# Fitting a minibinder to ribosomal protein bS16

A phenylalanine projects from a strand of small ribosomal subunit protein bS16 from Lentisphaerota, on a surface bordered by charged side chains. This surface was the target of a 64-residue helical minibinder. Every structure described here, and every gain, loss or lack of effect, was computed rather than measured.

Target sequence: MSVVIRLRRTGKRNAACHRIVVTDSRKPRDGSFLENIGVYDPRHKFEKIDLERVDYWIPRGAQPSETVAAIIKRARAGQSPDATSSAAAEAAKTEA

Starting binder: GEEEEEEGEEDEELAEAMLDFLESIVRTKPPREARREAREIYRRMPQLRRYRRFRRRVRRILAQ

Here is the predicted structure of the unmutated complex.
Amino acid sequence: MSVVIRLRRTGKRNAACHRIVVTDSRKPRDGSFLENIGVYDPRHKFEKIDLERVDYWIPRGAQPSETVAAIIKRARAGQSPDATSSAAAEAAKTEA
Amino acid sequence: GEEEEEEGEEDEELAEAMLDFLESIVRTKPPREARREAREIYRRMPQLRRYRRFRRRVRRILAQ
Repeated sequence: MSVVIRLRRTGKRNAACHRIVVTDSRKPRDGSFLENIGVYDPRHKFEKIDLERVDYWIPRGAQPSETVAAIIKRARAGQSPDATSSAAAEAAKTEA
Repeated sequence: GEEEEEEGEEDEELAEAMLDFLESIVRTKPPREARREAREIYRRMPQLRRYRRFRRRVRRILAQ
């Protein structure tokens, strides 16, 4: 089974909102998907991905698209202590 | 009320995508994590609070 993680447009063609879905690479983009694991809306500057499900699927051969890989990398950086300390230092200074 | 339908259509599509995501979280995660995710989304996206389905779903998750 070839699994990919990619964006699927949620609304009409003029809407930028996407779902992040796990699907079989042999299926059409409009076909069924295995799991919805996130939302990506660049117009609202919103992205959310379930890293638990990413960590489940990646070792099982899931291939994220380029955009999804960037979302995953950003989400993991927010979870990482070292990446958090770099960005968090700036945010903490603002709060103080 | 008559807030008009101008900008609400784009936010409505985002609200529907968020409802789908919240449904997936409820199915796959313990209730405490589902509440945390719903609370964060509700806080980050105040424009979605005008959508009754979104508010009610978040409240149900938080009440678990």

The binder's first helix lay across the target's strands, with L14, A17, M18 and F21 facing inward, while binder M45 touched the target's phenylalanine, F46. Each design below introduced substitutions into the parent, the best binder so far, and was compared with it.

## Design 1: D11K and A17L

Together, D11K and A17L were predicted to be harmful. Lysine lost the aspartate's hydrogen bond to target H44, while the larger leucine reached target C17 and R19. Binder L14 came away from target D41 and H44, suggesting that the helix sat less snugly.

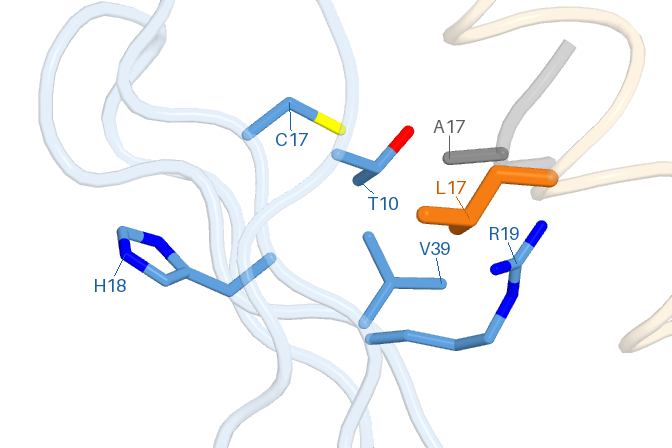
A17L near target T10, C17, R19 and V39, with the old side chain gray, the new one orange and target residues blue. The close-ups each come from a single predicted structure, whose polar contacts are dashed; the text follows the consensus of the predictions, so the two can differ.

## Design 2: D20N and K29I

D20N with K29I was predicted to be strongly deleterious. In the parent, binder D20 paired with target R19, and binder K29 with target D50 and E52. Both charges were removed, but no reliable binding arrangement emerged, so the new contacts could not be interpreted.

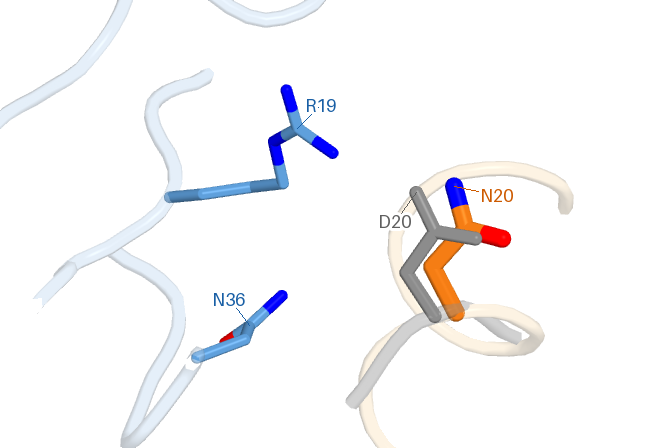
D20N near target R19 and N36, with the variant laid onto the parent's pose.

## Design 3: M45L

The single substitution M45L was predicted to be beneficial, and this design became the parent. Both side chains rested against target F46. Leucine, being branched and less flexible than methionine, may have fitted the ring better.

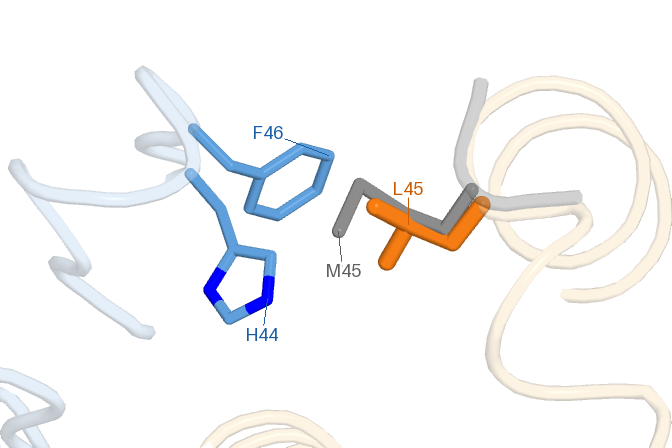
M45L beside target H44 and F46.

## Design 4: D11F and F21L

The predicted effect of D11F with F21L was neutral, and neither was retained. Phenylalanine at binder position 11 lay against target H44 in place of a hydrogen bond. Leucine preserved the old ring's contacts with target I37, G38, V39 and K48, so that patch did not appear to require an aromatic group.

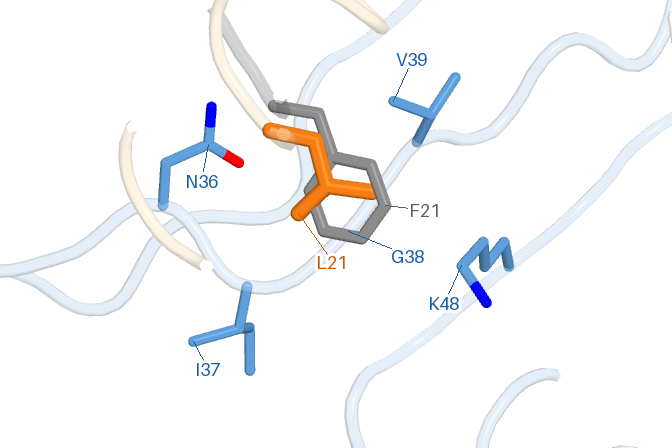
F21L beside target I37, G38, V39 and K48.

## Design 5: F21L and E33R

Combining F21L with E33R was predicted to be helpful, and both entered the parent. Leucine covered target I37, G38 and V39, though here not K48. Binder E33 had sat near the like-charged target E52, whereas arginine formed a salt bridge with it. Turning repulsion into attraction was a plausible explanation, although the substitution was not tested alone.

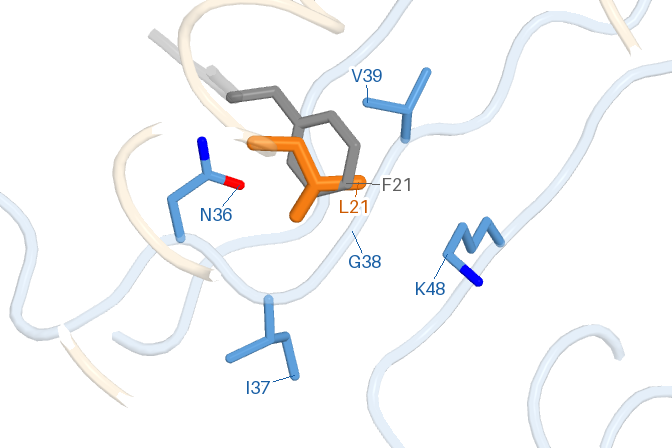
F21L against target I37, G38 and V39, with K48 nearby.

## Design 6: L21M and R33E

L21M and R33E had a harmful predicted effect. Methionine gave up target I37 and reached K48, while glutamate again placed a negative charge beside target E52. This was consistent with a preference for positive charge at binder position 33.

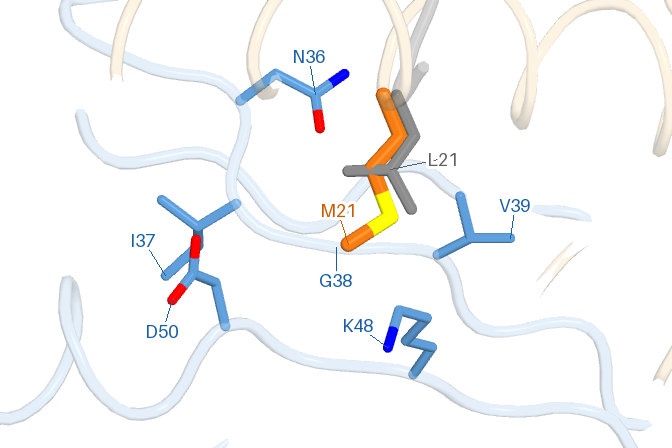
L21M near target I37, G38, V39 and K48.

## Design 7: L21F and R43E

The pair L21F and R43E was predicted to be deleterious. The restored ring added contact with target K48, and binder position 43 had no lasting target contact in either form. These contacts did not explain the decline.

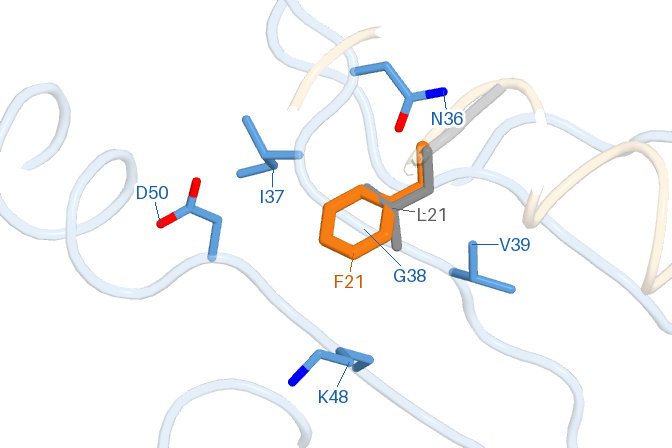
L21F beside target I37, G38, V39 and K48.

## Design 8: E13S and L45Y

E13S with L45Y was predicted to be very harmful. Binder position 13 only grazed the target near T10 and C17, before and after. Tyrosine still met target F46, but binder R44 lost contact with that ring and binder L14 gained it. The bulkier side chain may have disturbed the packing there.

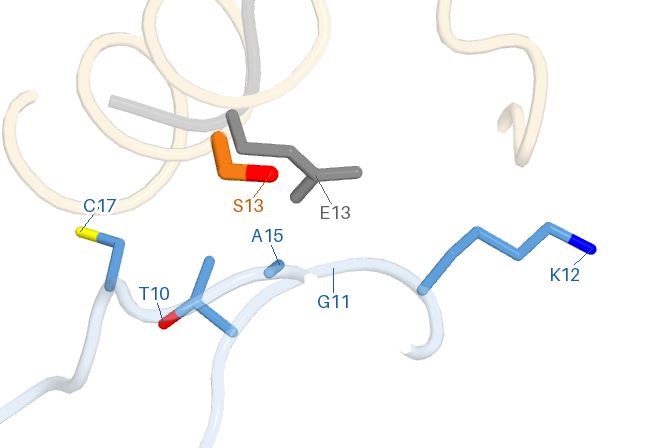
E13S near target T10, G11, K12, A15 and C17.

## Design 9: K29A and E40A

Introducing K29A and E40A was predicted to be harmful. The alanines abolished the salt bridges from binder K29 to target D50 and E52, and from binder E40 to target K48. Binder L14 also left target C17. Lost charge pairing was the likely cost.

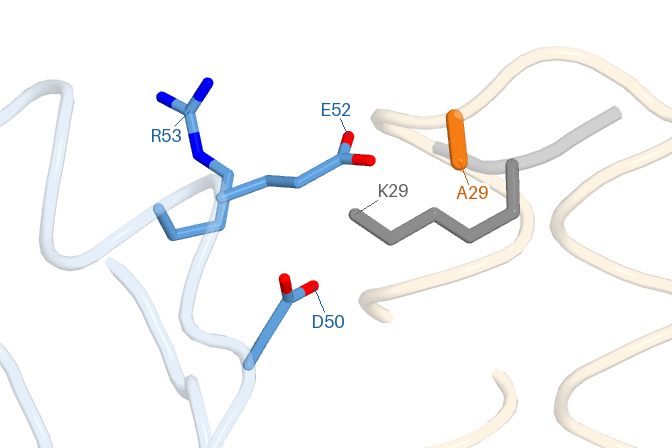
K29A near target D50, E52 and R53.

## Design 10: I41Y and Q47N

I41Y and Q47N together were predicted to be strongly deleterious. Tyrosine, like isoleucine, leaned on target K48, and asparagine lost only a faint contact with target H44. Such small changes in contact left the size of the loss unexplained.

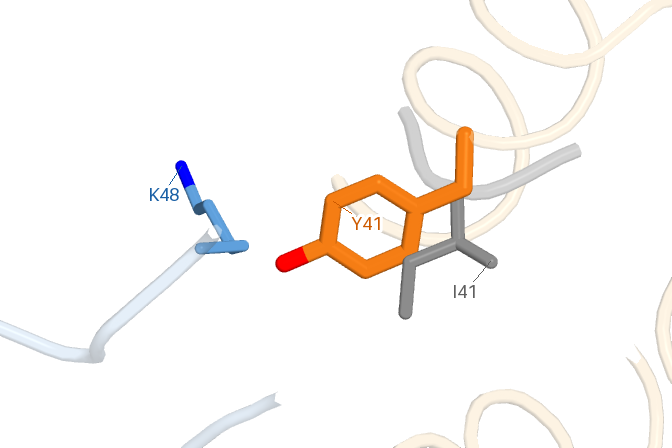
I41Y beside target K48.

## Design 11: E12R and R49H

E12R with R49H was predicted to be beneficial, and this design became the parent. Neither binder position had a stable target contact before or after. An effect on the binder's own fold or charge distribution was possible, but the interface offered no explanation.

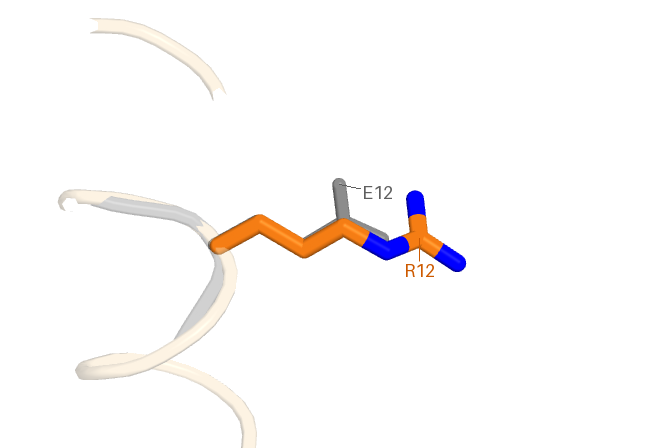
E12R, with no target residue close enough to be drawn.

## Design 12: E10S and T28R

E10S and T28R were predicted to be harmless but no improvement, and were not kept. Serine gave up the salt bridge to target R43. The new arginine paired with target E35 but also approached the positive target R53, so attraction and repulsion may have offset each other.

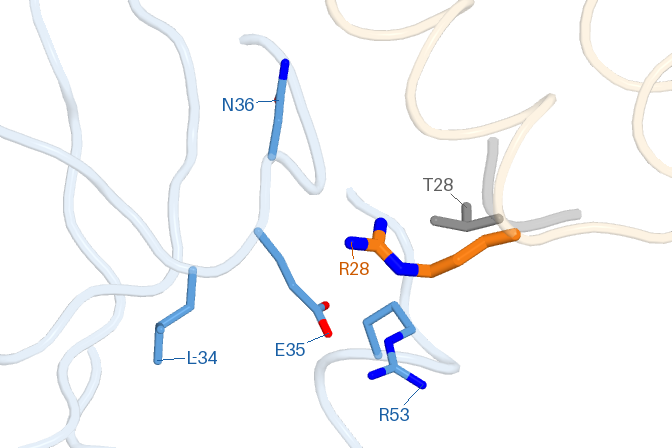
T28R near target E35 and R53.

## Design 13: L14F and L45M

The prediction for L14F with L45M was a strongly harmful effect. Phenylalanine left target C17 and reached V39 and F46, while methionine stayed on F46. Binder R44 lost its hydrogen bond to the backbone of target E47. Crowding may have contributed, as may the reversal of the helpful M45L.

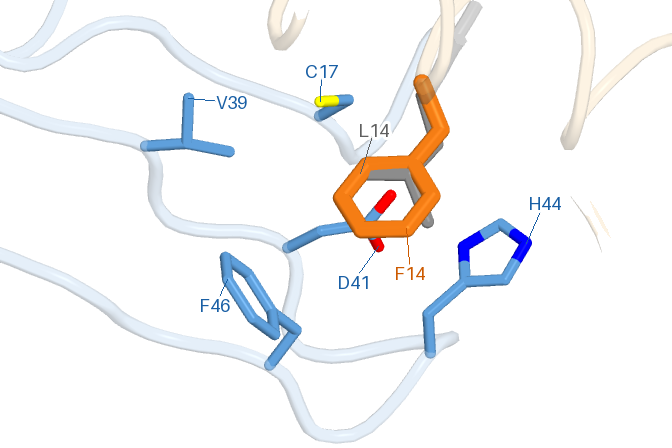
L14F among target C17, V39, D41, H44 and F46.

## Design 14: M18D and K29R

M18D with K29R was predicted to be highly deleterious, and the binder adopted a different pose. Binder M18 had covered target V39 and F46, whereas aspartate engaged target R19 and N36. Arginine lost the lysine's pairing with target D50 and E52, merely brushing I49. The cost of burying a charge against a nonpolar patch could have driven the shift.

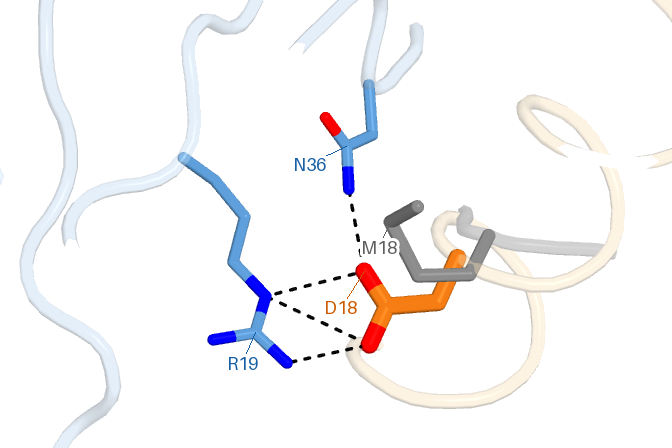
M18D near target R19 and N36, with the parent laid onto the new pose.

## Design 15: D20T and L21F

D20T and L21F were jointly predicted to be harmful. Threonine touched target R19 but could not form the aspartate's salt bridge. Phenylalanine extended to target D50, while binder I41 lost contact with target K48 and binder R44 lost its backbone hydrogen bond to target E47. Either the missing charge or the added bulk could have been responsible.

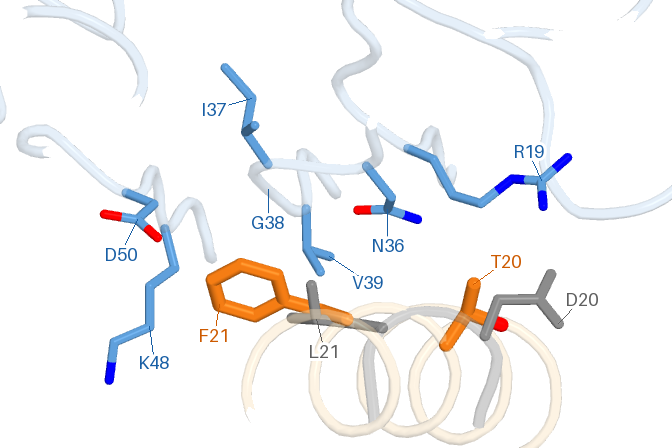
L21F and D20T near target R19, I37, V39, K48 and D50.

## Design 16: E10S

Alone, E10S was predicted to be neutral and was not adopted. Serine only skimmed target R43 and H44, so the glutamate's salt bridge to R43 appeared dispensable. This also implied that T28R had made little difference in design 12.

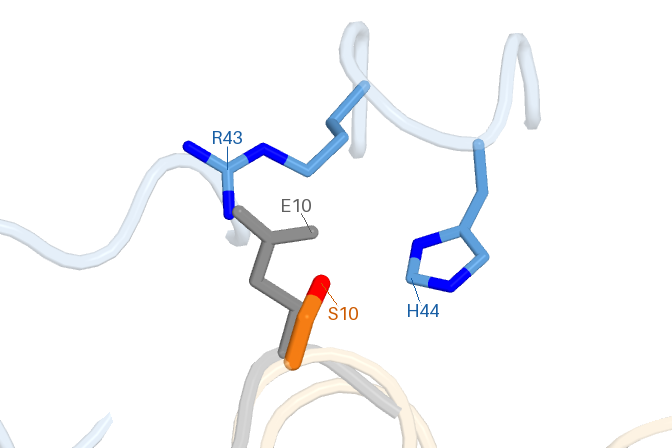
E10S near target R43 and H44.

## Design 17: D11Q and E37I

D11Q with E37I was predicted to be very harmful. Glutamine kept only slight contact with target H44, losing the hydrogen bond. Isoleucine lay against target K48 without balancing its charge. Binder E40 paired with that lysine instead, but this apparently did not compensate.

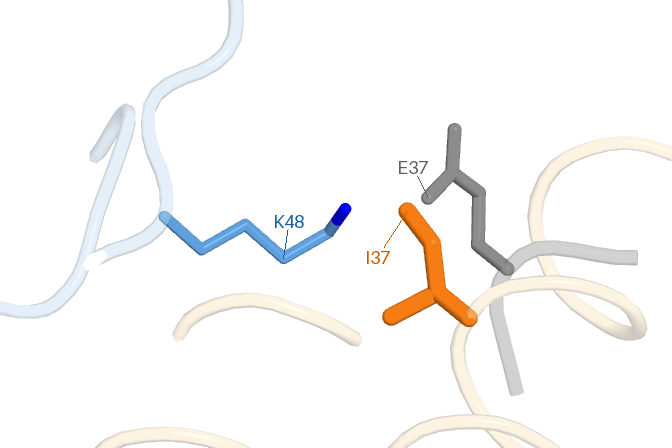
E37I beside target K48.

## Design 18: R52A

R52A was predicted to be harmless, without benefit, and the parent remained unchanged. This position in the binder's third helix made no persistent target contact with either side chain, consistent with the neutral result.

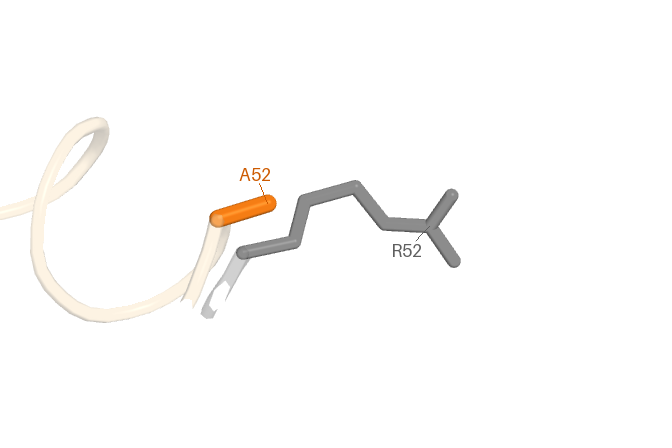
R52A, with no target residue close enough to be drawn.

## What the predictions favored

Design 11 was the best overall, carrying E12R, F21L, E33R, M45L and R49H. It was predicted to be far better than the starting binder, with a confidently modelled interface.

Final binder: GEEEEEEGEEDRELAEAMLDLLESIVRTKPPRRARREAREIYRRLPQLHRYRRFRRRVRRILAQ

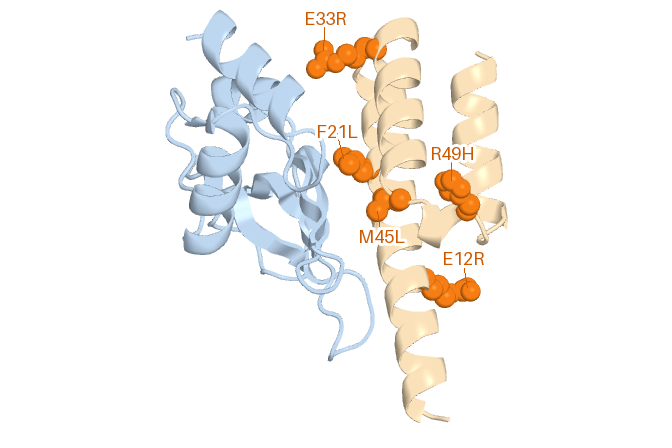
The final complex, with the target pale blue, the binder pale orange and side chains that differ from the start as orange spheres.

The predictions favored a centre of modestly sized nonpolar side chains. Binder L14 met target C17, D41 and H44, binder A17, M18 and L21 covered target V39, and binder M18 and L45 met target F46. Leucine at position 45 was the only substitution predicted to help on its own.

Around this centre, they favored complementary charge: acidic binder residues at 20 and 37 for target R19 and K48, and basic ones at 29 and 33 for the target's D50 and E52 patch. Binder D11 and S24 supplied hydrogen bonds to target H44 and the N36 backbone, while binder position 10 tolerated losing its charge.

Most substitutions came in pairs, so the warnings are inferences. The predictions argued against aromatic bulk at binder positions 14, 41 and 45, and more tentatively at 21. They also disfavored a charge at 18, an acid at 33, and loss of the charges at 20, 29 and 37.